# Changing a nanobody against a bacterial glutaredoxin

A tyrosine sits between the two cysteines of this target's Cys-Pro-Tyr-Cys motif, at the start of a helix. The target is a bacterial glutaredoxin, a small redox protein, and the binder is a 125-residue nanobody. Nothing here was measured: every structure and outcome was computed.

Target sequence: MAEVIIYRTQYCPYCDMAKRLFREMEVPFEEIDITHDPEARAELIQRTGGKRTVPQIFINGTSVGGFTDVQALRRSGELDTMLATQ

Starting nanobody: EVQLVESGGGLVEAGGSLRLSCVASGLTFSTYLMAWFRQVPGQEREFVSHIEWPDGSTYYADSVKGRFTISRDNAKNAMYLQMNELKPDDTAVYYCAAYRIDGGGIYIDEGDIFWGQGTQVTVSS

Predicted structure:
Amino acid sequence: MAEVIIYRTQYCPYCDMAKRLFREMEVPFEEIDITHDPEARAELIQRTGGKRTVPQIFINGTSVGGFTDVQALRRSGELDTMLATQ
Amino acid sequence: EVQLVESGGGLVEAGGSLRLSCVASGLTFSTYLMAWFRQVPGQEREFVSHIEWPDGSTYYADSVKGRFTISRDNAKNAMYLQMNELKPDDTAVYYCAAYRIDGGGIYIDEGDIFWGQGTQVTVSS
């Protein structure tokens, strides 16, 4: 089963859309709320190579980008492939 | 300088309707993510609705779905929230919010979210 992690902030509509996307696909995910967590915020920046936006989605440890990146992966069929791969 | 001005709040009886407006200056709505939030004193702000650019897709919190309608008028640089069948639980200060966006993400710095000053909605039973 693929590991999905979503970094998010408290007031983030795109973060909620990313969660909804995975829920609709019946894919479990973990959330990391970085709103008041400077260590998690630094972790996000380090793991993405400098990105400073949320959401940031990781599938099996691979940074796949934000919500629009995940939508594009879904449209191309790559998201289903990534979620089927361990 | 970005400024968001909410209007249209007031006192209304349960079952009534109000239409909120958010007019922006210093930004163009089509280049920002725009949303409505609400807040009861002593609680965190609660998501109400947002509208996507460019496709105009709308999203609602479950508590308001079917009763509230978000819309936009790009020519007036305005966003609206039509609130029907109002309940006492809808009593709150309603805020318009604008997010600087990048590729379907919002920036994590606190200075990247613009908030209006809010408009009070009070629903009496």

Numbering runs sequentially along each chain, without an antibody scheme, and all changes were in the nanobody. In the starting model, its CDR3 loop lay along the target's Arg52 to Val54, with backbone hydrogen bonds from Ile106 and Ile108. Other nanobody side chains gathered around the target's Tyr11, Pro13 and Tyr14.

## Glycine 104 to tyrosine

This CDR3 mutant outperformed the starting design by a wide margin in silico. Gly104 had only grazed the target, whereas the tyrosine packed against target Tyr14, Met17, Phe67 and Thr68. A broad ring suits such a largely hydrophobic patch, and filling it probably outweighed the losses nearby, including the hydrogen bond from nanobody Gly103 to target Thr68. The mutant became the best design so far.

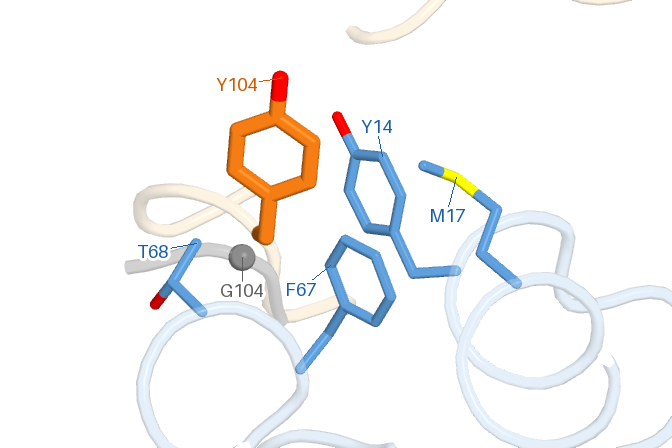
Glycine 104 to tyrosine beside target Tyr14, Met17, Phe67 and Thr68, with the old residue in gray, the new in orange and the target in blue. Each close-up shows one of several predicted models, with close polar atoms joined by dashes; some don't hold up in repeat predictions, and the text doesn't count them.

## Leucine 33 to isoleucine

In silico, this CDR1 mutant was about level with the best design so far. Leucine had touched target Pro13 and Tyr14, and its isomer kept only Tyr14. Around target Tyr11, nanobody Phe47 and His50 gained contacts while Arg45 lost its own. The gains and losses may have cancelled, and leucine stayed.

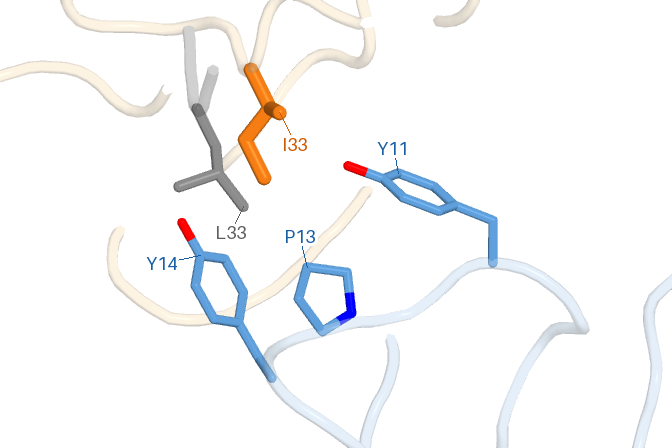
Leucine 33 to isoleucine, with target Tyr11, Pro13 and Tyr14.

## Tyrosine 104 to serine

With serine at this CDR3 position, the mutant heavily underperformed the best design so far in silico. Serine still touched target Tyr14 and Thr68, and it hydrogen-bonded to the threonine, but it could not reach Met17 or Phe67. The new polar contacts were apparently poor compensation for the lost hydrophobic packing. Tyr104 was retained.

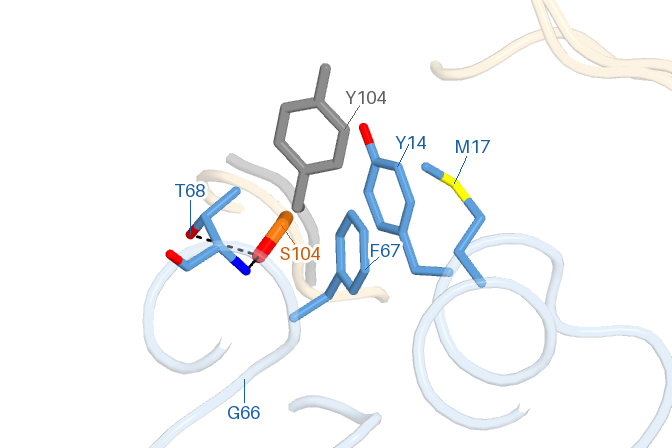
Tyrosine 104 to serine, with target Tyr14, Met17, Gly66, Phe67 and Thr68.

## Leucine 33 to phenylalanine, tyrosine 59 to aspartate, tyrosine 99 to leucine

These changes, one in each CDR, underperformed the best design so far in silico and were dropped. Phe33 kept target Pro13 but lost Tyr14, and Asp59 gave up the tyrosine's packing on target Met17. Tyr99 had hydrogen-bonded to the backbone of target Tyr11 and packed on Tyr11 and Pro13, while leucine only brushed Tyr11. Contact thinned at all three positions, so none could be singled out.

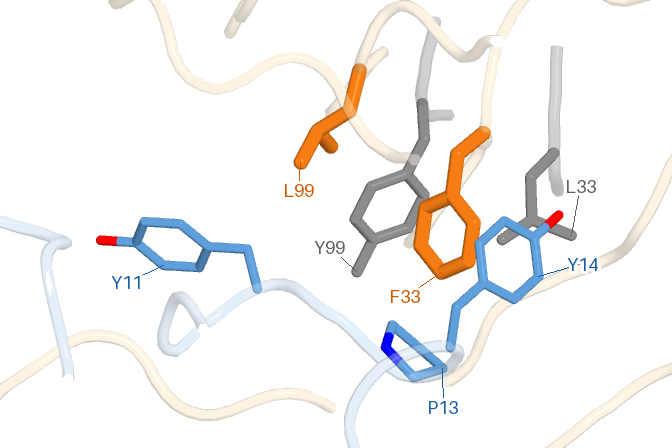
Leucine 33 to phenylalanine and tyrosine 99 to leucine, with target Tyr11, Pro13 and Tyr14.

## Glutamate 52 to isoleucine, tyrosine 59 to lysine, glycine 105 to serine

Together, these changes outperformed the best design so far in silico. In CDR2, Ile52 traded the glutamate's hydrogen bond and packing with target Tyr14 for nonpolar contact with Pro13. Lys59 left target Met17 and formed a salt bridge with Asp16, a natural partner for its positive charge. In CDR3, Ser105 settled against target Thr53, which glycine had hardly touched. Any of these could have helped, and all were carried forward.

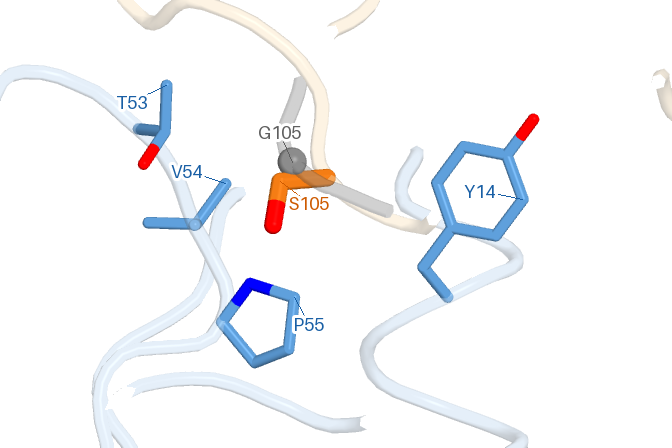
Glycine 105 to serine, with target Tyr14, Thr53, Val54 and Pro55.

## Leucine 33 to isoleucine, proline 54 to arginine, tyrosine 99 to isoleucine, aspartate 112 to phenylalanine

The mutant outperformed its parent in silico and took over as the best design so far, with all four changes. In CDR2, Pro54 had made no lasting target contact, but the long arginine reached target Tyr14 and hydrogen-bonded to it. Ile99 packed on target Tyr11 as the tyrosine had, while Ile33 only skimmed Tyr11, Pro13 and Tyr14, where leucine had packed. Neither residue at CDR3 position 112 engaged the target steadily.

Elsewhere, nanobody Glu44 gained a hydrogen bond to target His36, and Ile106 gained packing on Tyr11. The new contacts offered a plausible explanation, though no change was isolated.

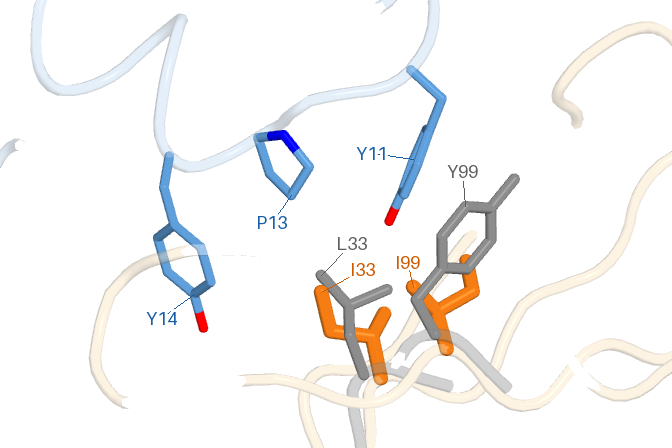
Leucine 33 to isoleucine and tyrosine 99 to isoleucine, with target Tyr11, Pro13 and Tyr14.

## Isoleucine 33 to valine

Shortening this CDR1 side chain gave a mutant that underperformed the best design so far in silico. Isoleucine had been in faint contact with target Tyr11, Pro13 and Tyr14, and valine stayed near only Tyr11. Such light contacts explained little, although the extra carbon may have filled useful space. Ile33 remained.

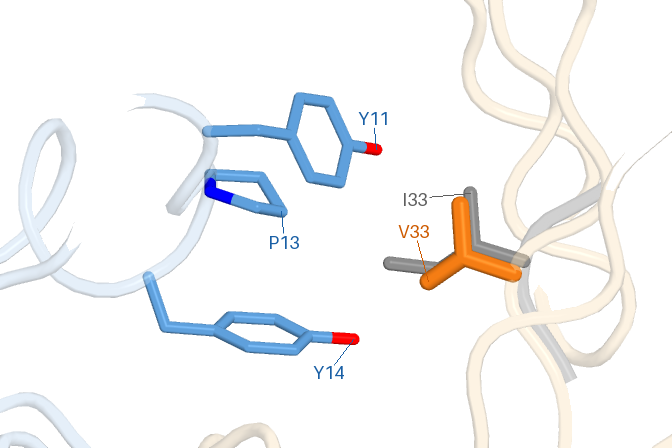
Isoleucine 33 to valine, with target Tyr11, Pro13 and Tyr14.

## Arginine 54 to methionine, isoleucine 106 to valine, tyrosine 107 to glycine, isoleucine 108 to glutamine

In silico, this mutant underperformed the best design so far severely and was discarded. It could not be placed reliably on the target, so its contacts were unknown.

In the parent, Arg54 had bonded to target Tyr14, Ile106 had packed on Tyr11, Cys12, Tyr14 and Val54, and Tyr107 had rested on Thr53. Ile108 had nestled among target Ile34, Arg41, Ile45 and residues 52 to 54. Shrinking two CDR3 side chains and making a third polar plausibly undermined this hydrophobic anchor.

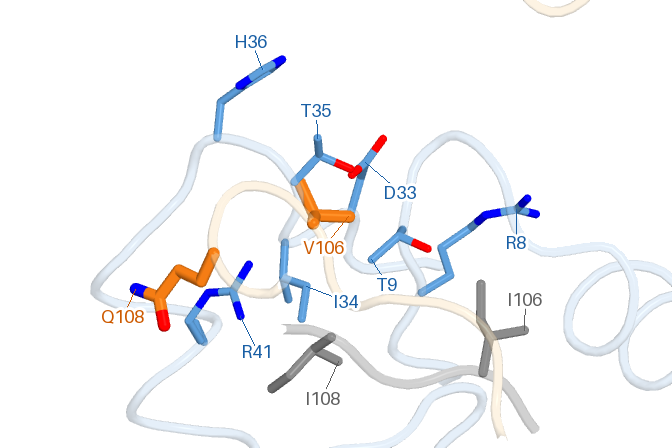
Isoleucine 106 to valine and isoleucine 108 to glutamine, laid onto the earlier design's pose, with target residues including Thr9, Ile34, His36 and Arg41.

## Arginine 54 to tyrosine, glycine 103 to valine, serine 105 to methionine

The combination greatly underperformed the best design so far in silico and was not kept. Tyr54 found nothing stable to replace the arginine's hydrogen bond with target Tyr14. In CDR3, Val103 grazed target Thr68 where glycine had grazed Tyr14, and Met105 touched Thr53 just as serine had. The added bulk bought no new packing, and nanobody Glu44 and Ile106 lost their respective contacts with target His36 and Tyr11.

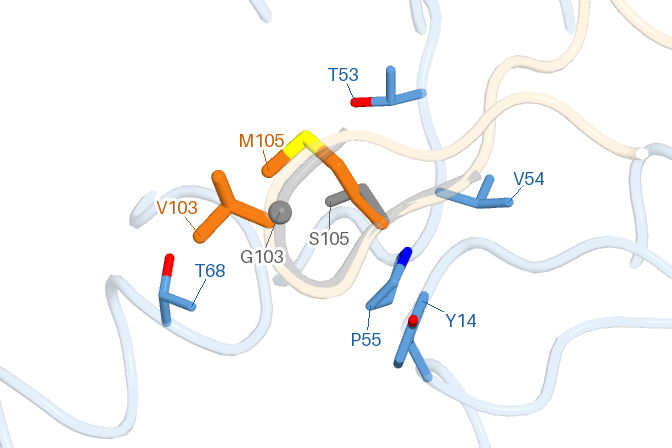
Serine 105 to methionine and glycine 103 to valine, with target Tyr14, Thr53, Val54, Pro55 and Thr68.

## Isoleucine 52 to phenylalanine, isoleucine 106 to methionine, aspartate 109 to tryptophan

Against the best design so far, this mutant underperformed by a large margin in silico. Phe52 added target Pro13 to the Tyr14 contact that isoleucine had by then, and Met106 kept the same partners as Ile106. In CDR3, Trp109 packed on target Ile45 and Arg52 but gave up the aspartate's salt bridge to that arginine. Nanobody Arg54 also lost its bond to target Tyr14, and Ile108 lost some packing. These losses may have outweighed the added surface, and the changes were set aside.

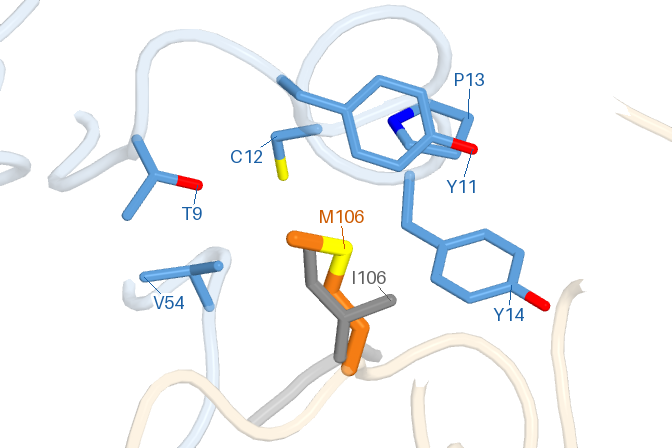
Isoleucine 106 to methionine, with target Thr9, Tyr11, Cys12, Pro13, Tyr14 and Val54.

## Isoleucine 33 to leucine, lysine 59 to tyrosine, serine 105 to glycine, isoleucine 106 to serine

This set strongly underperformed the best design so far in silico and was abandoned. No trustworthy model of the complex emerged. The first three changes restored starting residues, removing the side chains that had paired with target Asp16 and touched Thr53. Those starting residues had all supported a bound model earlier, which made Ser106, small and polar in a hydrophobic spot, the leading suspect.

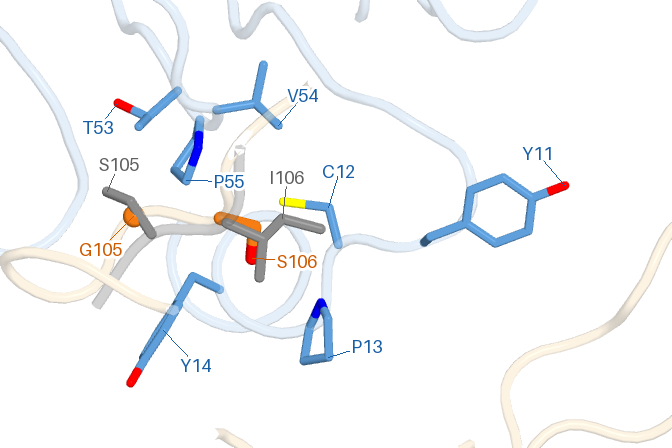
Isoleucine 106 to serine and serine 105 to glycine, with target residues including Tyr11, Cys12, Tyr14, Thr53 and Val54.

## Isoleucine 106 to alanine

On its own, this CDR3 change sharply underperformed the best design so far in silico. Alanine preserved the backbone hydrogen bond with target Val54 but lost the packing on Tyr11, Cys12, Tyr14 and Val54. Nanobody Ile108 also lost touch with target Ile45. Backbone pairing was evidently insufficient without a sizeable hydrophobic side chain beside the cysteine, so Ile106 stayed.

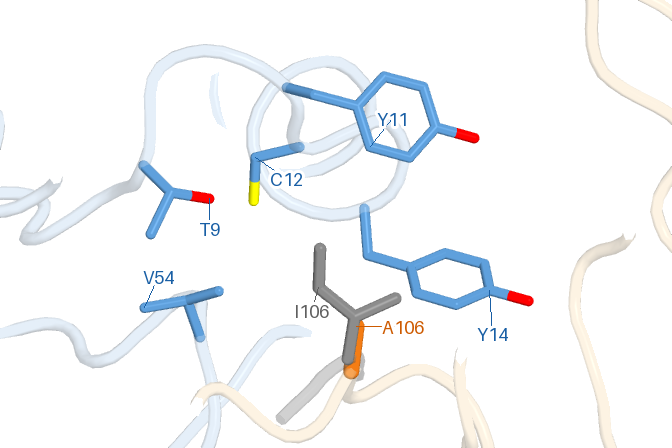
Isoleucine 106 to alanine, with target Thr9, Tyr11, Cys12, Tyr14 and Val54.

## Arginine 54 to phenylalanine, isoleucine 99 to methionine, tyrosine 104 to threonine, tyrosine 107 to arginine

In silico, the mutant markedly underperformed the best design so far, and none of its changes was adopted. Phe54 could not supply the hydrogen bond to target Tyr14, and Met99 loosened the contact with Tyr11. Thr104 touched target Tyr14 and bonded to Thr68 but, like serine earlier, left Met17 and Phe67 behind. Arg107 exchanged packing on target Thr53 for a position near Arg52, where the like charges would be expected to repel. Each was a possible cause.

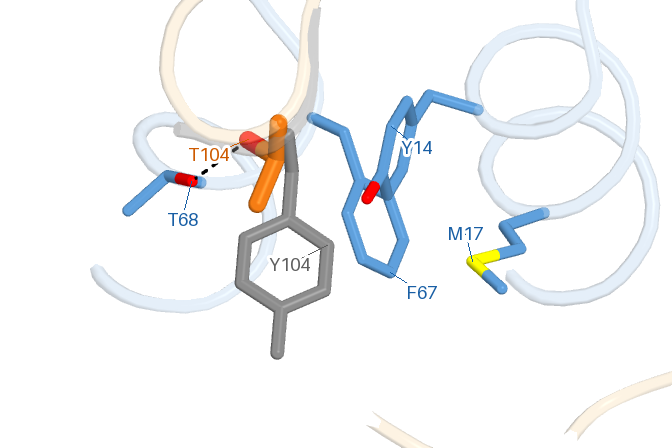
Tyrosine 104 to threonine, with target Tyr14, Met17, Phe67 and Thr68.

## Isoleucine 52 to tryptophan

Tryptophan at this CDR2 position underperformed the best design so far by a long way in silico. It packed on target Tyr14 as isoleucine had, but nearby nanobody Arg54 lost its hydrogen bond to that tyrosine. The same bond had vanished in the Phe52 mutant, suggesting that a ring here crowded the arginine. Ile52 was kept.

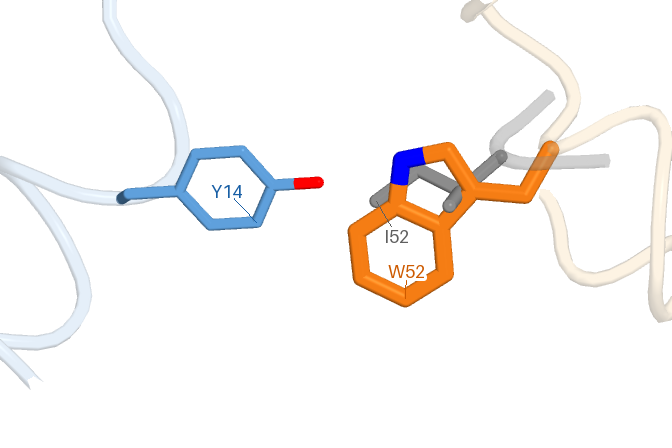
Isoleucine 52 to tryptophan, with target Tyr14.

## Isoleucine 33 to glutamate, tyrosine 104 to methionine, aspartate 109 to tryptophan

These three changes substantially underperformed the best design so far in silico and went no further. Glu33 packed on and hydrogen-bonded to target Tyr14, which isoleucine had only skimmed, while nanobody Ile52 and Arg54 lost their hold on it. Met104 reached the same target residues as the tyrosine. Trp109 again replaced the salt bridge to target Arg52 with packing. That loss, or a charge in largely nonpolar surroundings at position 33, could have been responsible.

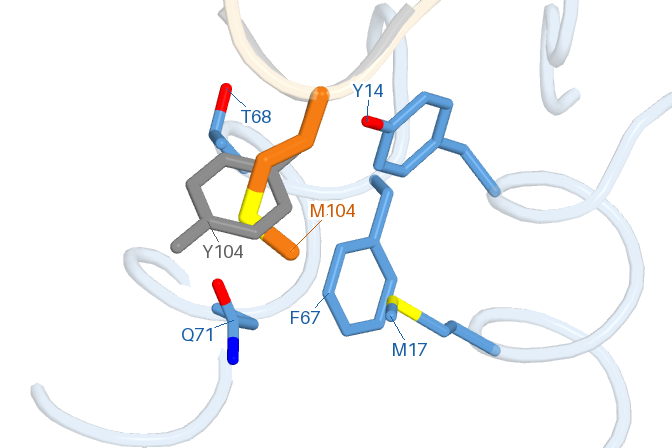
Tyrosine 104 to methionine, with target Tyr14, Met17, Phe67, Thr68 and Gln71.

## Isoleucine 99 to arginine

With arginine at this CDR3 position, the mutant underperformed the best design so far dramatically in silico, and the change was rejected. Arginine still packed on target Tyr11, but framework Phe37 and Phe47 lost that ring and Glu44 lost its bond to target His36. Nanobody Ile33 and His50 gained some packing. The long, charged side chain probably disturbed the hydrophobic cradle around the target tyrosine.

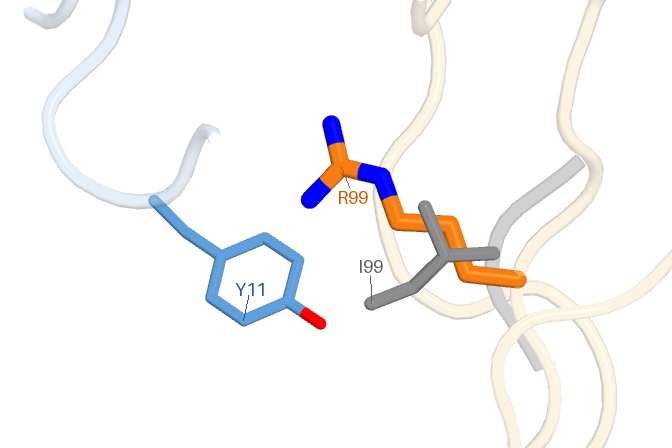
Isoleucine 99 to arginine, with target Tyr11.

## What this target wants from a binder

The best design overall came from the sixth mutant. It carried Ile33, Ile52, Arg54, Lys59, Ile99, Tyr104, Ser105 and Phe112, had a confidently modelled interface, and far outperformed the starting nanobody in silico.

Final sequence: EVQLVESGGGLVEAGGSLRLSCVASGLTFSTYIMAWFRQVPGQEREFVSHIIWRDGSTKYADSVKGRFTISRDNAKNAMYLQMNELKPDDTAVYYCAAIRIDGYSIYIDEGFIFWGQGTQVTVSS

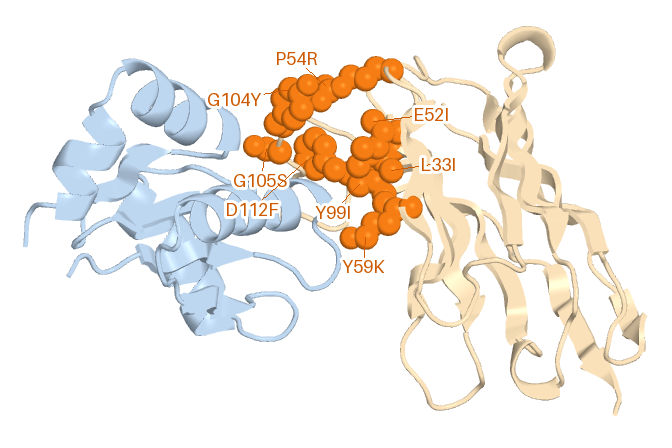
The whole final complex, with the target in pale blue, the nanobody in pale orange and side chains that differ from the start as orange spheres.

The predictions favored hydrophobic packing from CDR3. The clearest evidence was for nanobody Tyr104, covering target Tyr14, Met17, Phe67 and Thr68, and for Ile106, beside target Cys12 and Val54. Nanobody Ile108 made extensive contacts but was never changed alone. Target Tyr11 was best served by nonpolar neighbors, namely nanobody Phe37, Phe47 and Ile99, and isoleucine was preferred to valine at nanobody position 33.

Around that core, the favored design paired nanobody Asp109 with target Arg52, Lys59 with target Asp16, and Arg54 with target Tyr14. Support for these polar pairs was less direct, because those positions were changed only in combinations.

The predictions argued against small side chains at nanobody positions 104 and 106, a bulky ring at 52 and arginine at 99. More tentatively, they discouraged a positive charge near target Arg52 and trading the salt bridge there for extra hydrophobic surface.